Mutating a nanobody against a Salmonella DUF2635 protein

An arginine stands midway along a loop of the target, the DUF2635 domain-containing protein of Salmonella enterica, with a leucine nearby and a charged helix alongside. The binder is a nanobody, and both chains are numbered sequentially. All structures here are computed, and each effect on binding comes from a calculated assessment of the interface rather than an experiment.

Target: MKTLFIKPAPGCAVRDPDTLEFLQPGGEEKPFTSYWCRRLDDGDVVEFDPNATTAPAKPPKNAVVTAADVEKDA

Starting nanobody: QVQLQESGGGLVQAGGSLRLSCAASGTTLIIDLMGWYRQAPGKEREFVATIEYDGSTRYADSVKGRFTISRDNAKNTVYLQMNSLKPEDTAVYYCAVLILYRGPIRYQDAYWGQGTQVTVSS

Co-folded model of the target and the binder:
Amino acid sequence: MKTLFIKPAPGCAVRDPDTLEFLQPGGEEKPFTSYWCRRLDDGDVVEFDPNATTAPAKPPKNAVVTAADVEKDA
Amino acid sequence: QVQLQESGGGLVQAGGSLRLSCAASGTTLIIDLMGWYRQAPGKEREFVATIEYDGSTRYADSVKGRFTISRDNAKNTVYLQMNSLKPEDTAVYYCAVLILYRGPIRYQDAYWGQGTQVTVSS
């Protein structure tokens, strides 16, 4: 099952066709359907990265660890 | 003021057919999506079928192959042909529409009908 992570574009208010409730401003995961594709094509919604700002910034590789995390000792 | 007028509900034997109609009036704006939703006693309202302005359709898995949605854009009317009805199809069926508001802000309004009872007896 394919899904999209989408949120309303600035100045747009769109509804979910299954519930008719507004899509949350911060975005939601929705099924990949013709309805949502049309909202994307029309510019009413935009895709977003659900991990962009709140994802743990775990070093995916051997990154040099700095002492910037001293706050955790306080 | 947008008004939805539903018709076609009633009592039918299992295996029978009904055709629901819903006419939207009171607007000259584009109706992006028209759809049917149903709620059985003690259950949450569920999506049944939707049809977009361009004729694209979507169905709940439980009704695929038995129900057919269609719309007449000139009349702002949506239809639901329900065939091979089963007792589990018993519910209040609601028509609903999304109306496209085109201006500096793109905004969809939603409107619901009052519902029509469909009862399928075994």
């Amino acid at each position: 099952m394919k899904t999209l992570f989408i949120k309303p574009a600035p100045g747009c208010a769109v509804r979910d066709p299954d519930t008719l409730e507004f899509l949350q401003p911060g975005g939601e995961e929705k099924p990949f359907t013709s309805y949502w594709c049309r909202r994307l094509d029309d510019g009413d919604v935009v895709e977003f990265d659900p991990n962009a700002t709140t994802a743990p910034a775990k070093p995916p590789k051997n990154a040099v660890v700095t002492a910037a995390d001293v706050e955790k000792d306080a | 003021q947008v008004q939805l007028q539903e018709s076609g509900g009633g009592l039918v034997q299992a295996g029978g057919s009904l055709r629901l109609s819903c006419a939207a009036s009171g607007t000259t704006l584009i109706i992006d999506l028209m759809g049917w939703y149903r709620q059985a006693p003690g259950k949450e309202r569920e999506f049944v079928a939707t049809i977009e302005y361009d004729g694209s359709t979507r169905y709940a898995d439980s009704v695929k192959g038995r129900f057919t949605i269609s719309r007449d854009n000139a009349k702002n009317t949506v239809y639901l042909q329900m065939n091979s009805l089963k007792p589990e199809d018993t519910a209040v069926y609601y028509c609903a529409v999304l109306i496209l508001y085109r201006g500096p802000i793109r905004y969809q309004d939603a409107y619901w009908g009052q519902g029509t009872q469909v009862t399928v007896s075994s």

That arginine is target R15. The nanobody's CDR3 runs along target G11 to R15, its framework meets target P17, D18 and L20, and its CDR2 faces the helix bearing target S34, Y35 and R38. Each trial mutates the parent sequence, meaning the best nanobody so far.

1. L98Y with R106Y, both in CDR3, scores far below the starting sequence. Binder L98 had packed against target R15, L20 and Y35, while R106 paired with the backbone of target G11 and A13 and formed a salt bridge to D44. The variant has no reliable pose, so added bulk and lost charge are only possible causes.

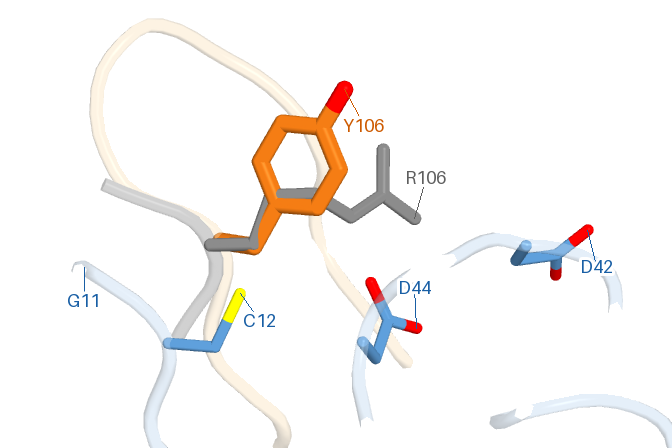
R106Y beside target G11, C12, D42 and D44, with the old side chain gray, the new one orange and target residues blue. Dashes in these pictures mark polar contacts in a single prediction; some don't hold up in repeat predictions, and the text doesn't count them.

2. S56Y in CDR2 with L98R is far less likely to bind, by the model. Binder S56 only grazed target S34. An arginine at 98 would bring positive charge into a largely nonpolar contact beside target R15, but no dependable complex emerges to check this.

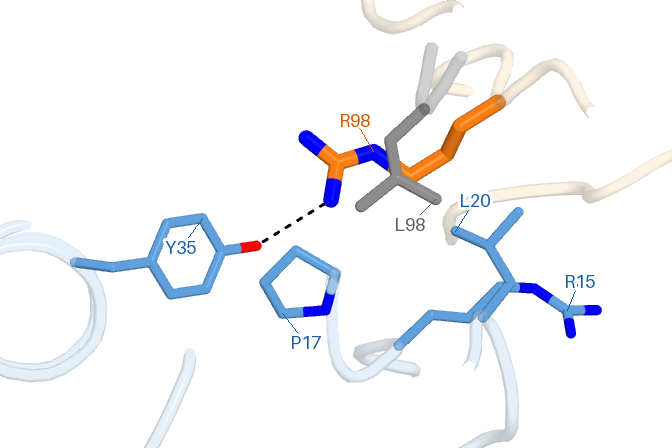
L98R with target R15, P17, L20 and Y35.

3. Q108A and A110S, in CDR3, score above the parent sequence and are carried forward. Alanine gives up the glutamine's side-chain hydrogen bonds to target Y35 and the R15 backbone, yet keeps the main-chain bonds to A13 and R15. Serine packs on target R15 and L20 as alanine did. Binder R102 gains salt bridges to target D42 and D44, though it also nears the like-charged R39. A smaller residue at 108 may let the loop settle better.

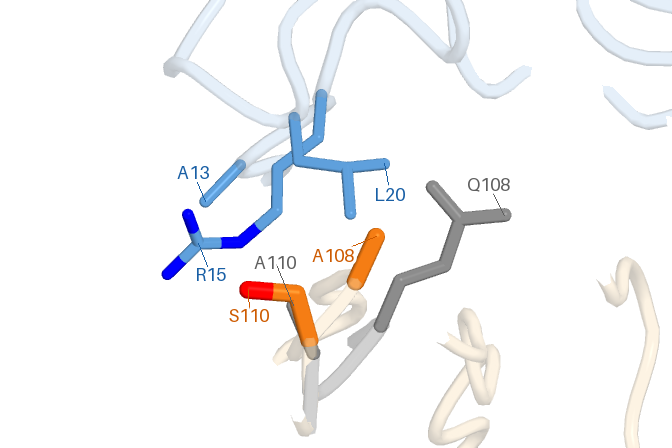
Q108A and A110S with target A13, R15 and L20.

4. With R58Q in CDR2 and P104Y in CDR3, the design falls far below the parent sequence. Binder R58 had a salt bridge to target D18, which neutral glutamine cannot make. P104 had no steady contact but may have shaped the loop. The new pose is too uncertain to interpret.

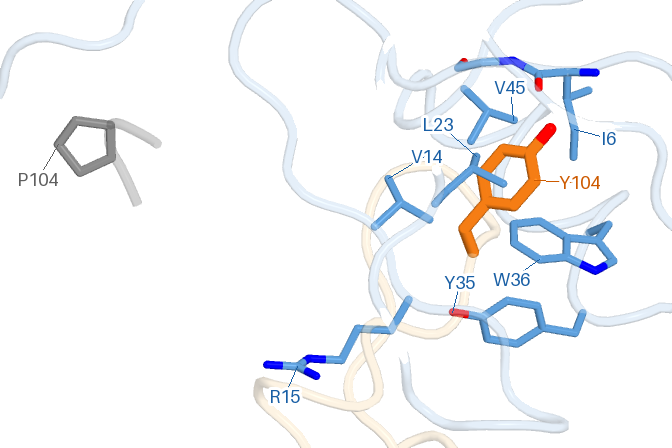
P104Y overlaid on the earlier pose, with target residues including V14, R15, Y35 and W36.

5. D54L in CDR2 and R106N make the nanobody more likely to bind, by the model, and give the next parent sequence. Position 54 loses its salt bridge to target R38, while binder D32 picks up bridges to R38 and R39. N106 keeps the backbone pairing with target A13, loses that with G11, and hydrogen-bonds to D44. A short, neutral amide appears sufficient beside this acid.

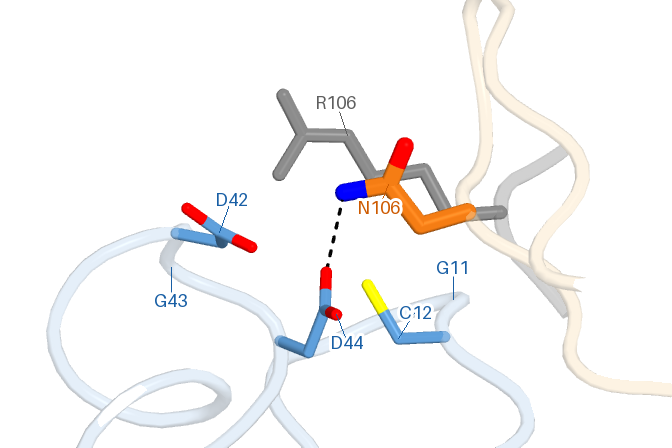
R106N with target G11, C12, D42, G43 and D44.

6. A108V plus S110V scores below the parent sequence. The main-chain bonds at 108 survive, V108 adds packing on target V14, and V110 still meets R15 and L20. Elsewhere, binder Y37 leaves target D18, and L98 trades target R15 for P17. The branched side chains may shift the fit, although the contacts give no clear cause.

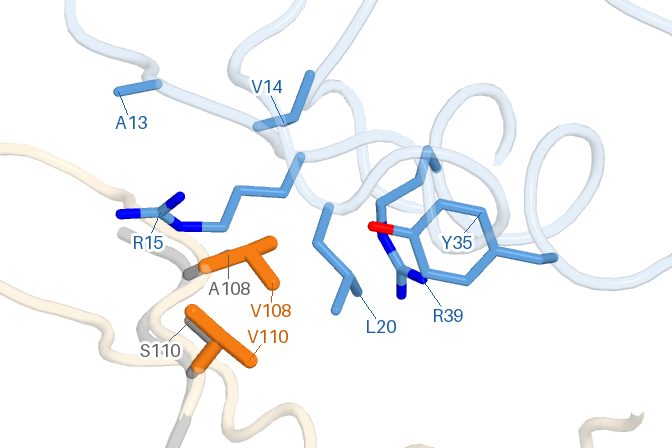
A108V and S110V with target A13, V14, R15, L20, Y35 and R39.

7. By the model, N106T with A108F is less likely to bind. T106 regains backbone pairing with target G11 but lacks the hydrogen bond to D44. F108 reaches target V14 and R39 as well as R15. The extra packing may not repay the lost polar contact, or the ring may be too bulky.

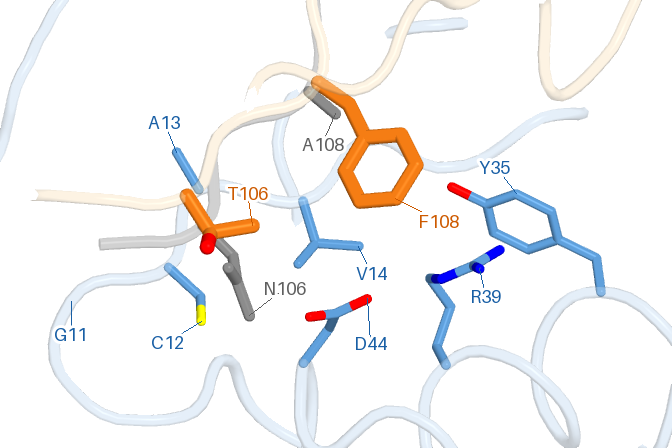
A108F and N106T with target residues including G11, V14, R39 and D44.

8. L100I and I105Q, both in CDR3, score above the parent sequence and replace it. I100 packs against target R39, which leucine only brushed, and Q105 extends the contact from target G11 to C12. Binder D32 loses its salt bridges, and L98 shifts from target R15 to L20. Closer packing may outweigh the lost charge pairs, though neither mutation is tested alone.

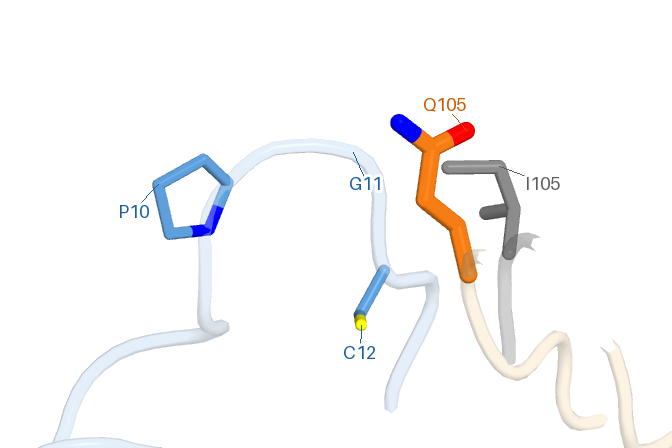
I105Q with target P10, G11 and C12.

9. R58A with D109E in CDR3 lands far below the parent sequence. Alanine cannot bridge to target D18, and glutamate lengthens the acid that paired with target R15. No trustworthy pose results. As in trial 4, the loss of binder R58 is a suspect, but it again comes with another mutation.

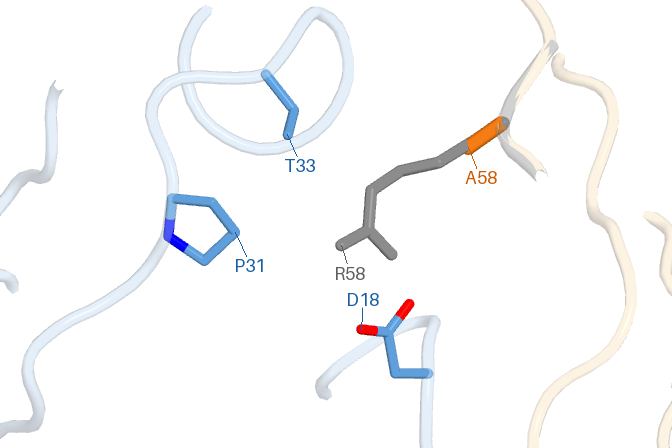
R58A overlaid on the earlier pose, with target D18, P31 and T33.

10. The model makes A108T with D109P far less likely to bind. T108 adds hydrogen bonds to the backbone of target A13 and R15, but P109 loses the salt bridge to R15 and scarcely reaches it. Binder L33 also loses its packing on target Y35. The missing charge or proline's rigid backbone could account for the drop.

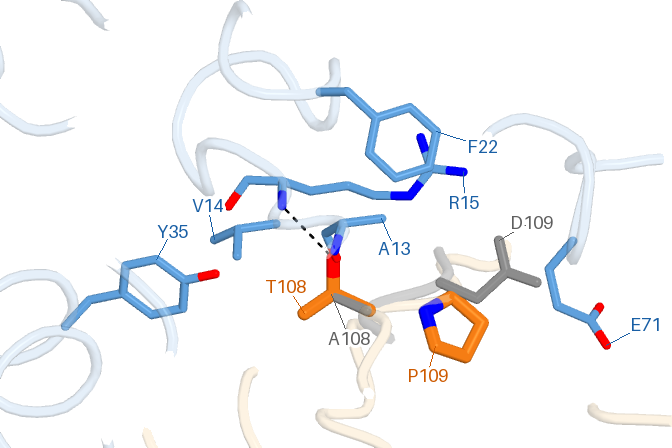
A108T and D109P with target residues including A13, V14, R15 and Y35.

11. L98F with N106R scores far below the parent sequence. Binder L98 had rested on target L20 and N106 had bonded to D44; the variant cannot be placed with confidence. Since earlier designs held a pose with R106, suspicion falls more on the ring at 98.

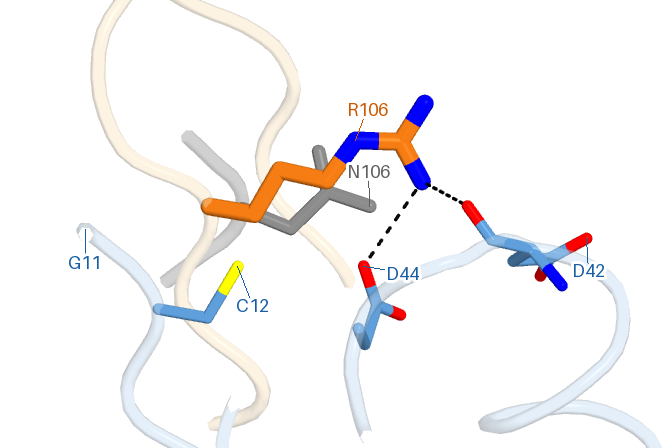
N106R with target G11, C12, D42 and D44.

12. I100T and R102P, in CDR3, leave the design far less likely to bind, by the model. Neither new residue holds a steady contact. The packing on target R39 is gone, and neither removing the like charge near R39 nor restoring binder D32's salt bridges compensates. Proline may also distort the loop.

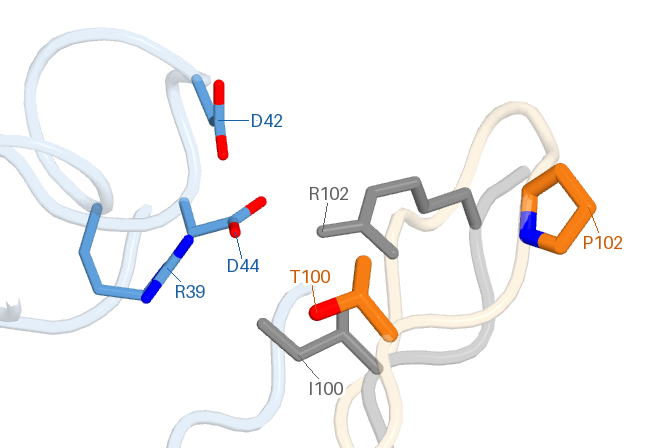
I100T and R102P with target R39, D42 and D44.

13. L98W with R102Q scores far below the parent sequence. Glutamine would remove the positive charge near target R39, while tryptophan puts a large ring where leucine met L20. No credible pose is found, as with tyrosine, arginine and phenylalanine at 98, which suggests limited room there.

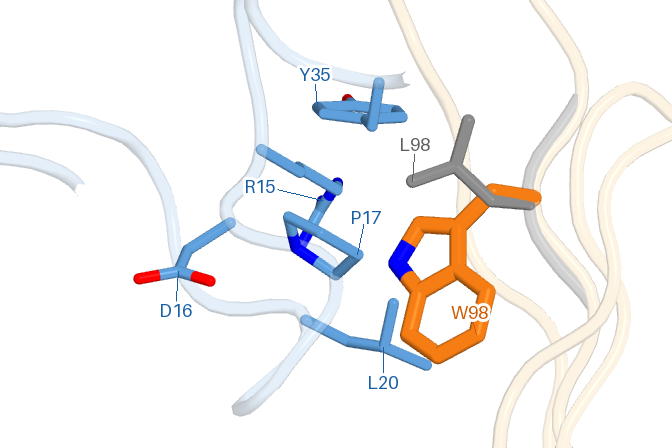
L98W overlaid on the earlier pose, with target R15, D16, P17, L20 and Y35.

14. Restoring two starting residues, with I100L and A108Q, makes binding far less likely, by the model. Q108 recovers its hydrogen bonds to target Y35 and the R15 backbone. However, L100 no longer packs on target R39, and binder N106 loses its packing on D44. The recovered bonds evidently do not offset the other changes.

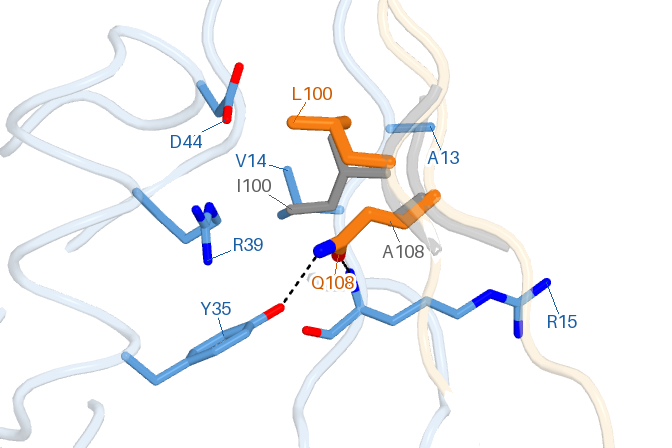
A108Q and I100L with target A13, V14, R15, Y35, R39 and D44.

15. L98I with A108Q also scores far below the parent sequence. Isoleucine keeps a pose and touches target P17, L20 and Y35, and Q108 again bonds to Y35. Binder I100 comes away from target R39. This trial and the previous one share both the glutamine and that lost contact, hinting that a long side chain at 108 disturbs the loop.

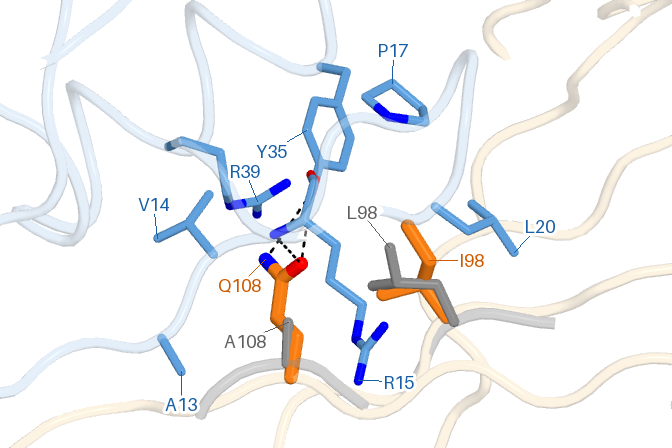
A108Q and L98I with target residues including R15, P17, L20, Y35 and R39.

16. L54P with A96S, at the base of CDR3, is less likely to bind, by the model. Position 54 loses a faint touch on target R38, and S96 skims target L20 as alanine did. Such small contact changes do not explain the result.

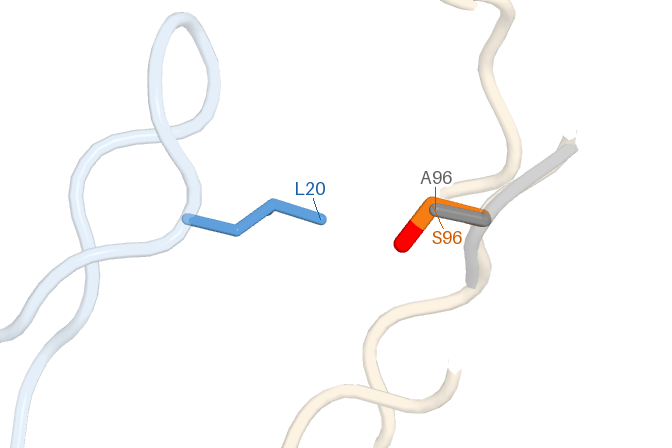
A96S with target L20.

17. L33Y in CDR1 with Q105H scores far below the parent sequence. H105 retains target G11 and C12 and adds a hydrogen bond to the P10 backbone. Y33 keeps target Y35 but loses P17, and binder E52 loses its packing on S34 and its hold on Y35. The larger ring may push CDR2 away from the helix.

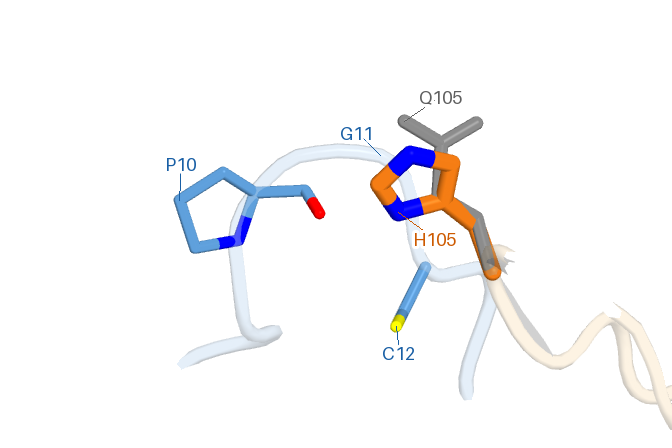
Q105H with target P10, G11 and C12.

The best design is that of trial 8, carrying D54L, L100I, I105Q, R106N, Q108A and A110S. It has a confidently modelled interface and is predicted to be far more likely to bind than the start.

Final nanobody: QVQLQESGGGLVQAGGSLRLSCAASGTTLIIDLMGWYRQAPGKEREFVATIEYLGSTRYADSVKGRFTISRDNAKNTVYLQMNSLKPEDTAVYYCAVLIIYRGPQNYADSYWGQGTQVTVSS

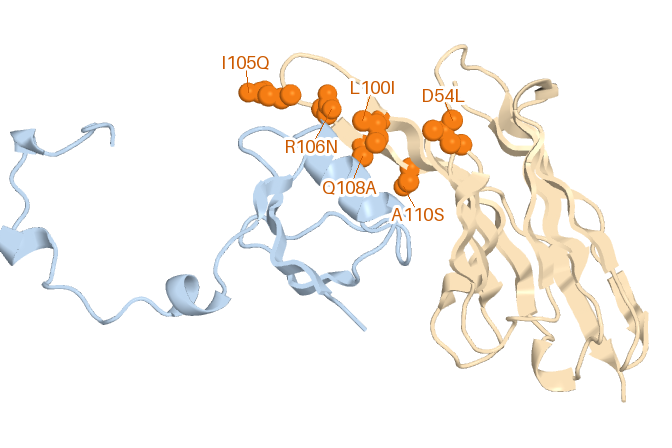
The final complex, with the target pale blue, the binder pale orange and side chains that differ from the start as orange spheres.

The predictions favor a CDR3 whose backbone pairs with target A13 and R15 through binder positions 106 and 108. Around that pairing, they favor small residues at 108 and 110, a short amide at 106 for target D44, glutamine at 105 against G11 and C12, and isoleucine at 100 against R39. Binder R58 and D109 supply opposite charges to target D18 and R15. Binder L33, Y37, F47, L98 and W112 cover the patch formed by target P17, D18, L20 and Y35, while E52 hydrogen-bonds to the helix at S34 and Y35.

The modelled outcomes argue against large side chains at 33 and 98, anything bigger than alanine at 108, new prolines in the loops, and removing the charge at 58 or 109. Additional hydrogen bonds or salt bridges do not reliably improve the prediction. Because every mutation comes in a pair, these preferences remain inferences about individual positions.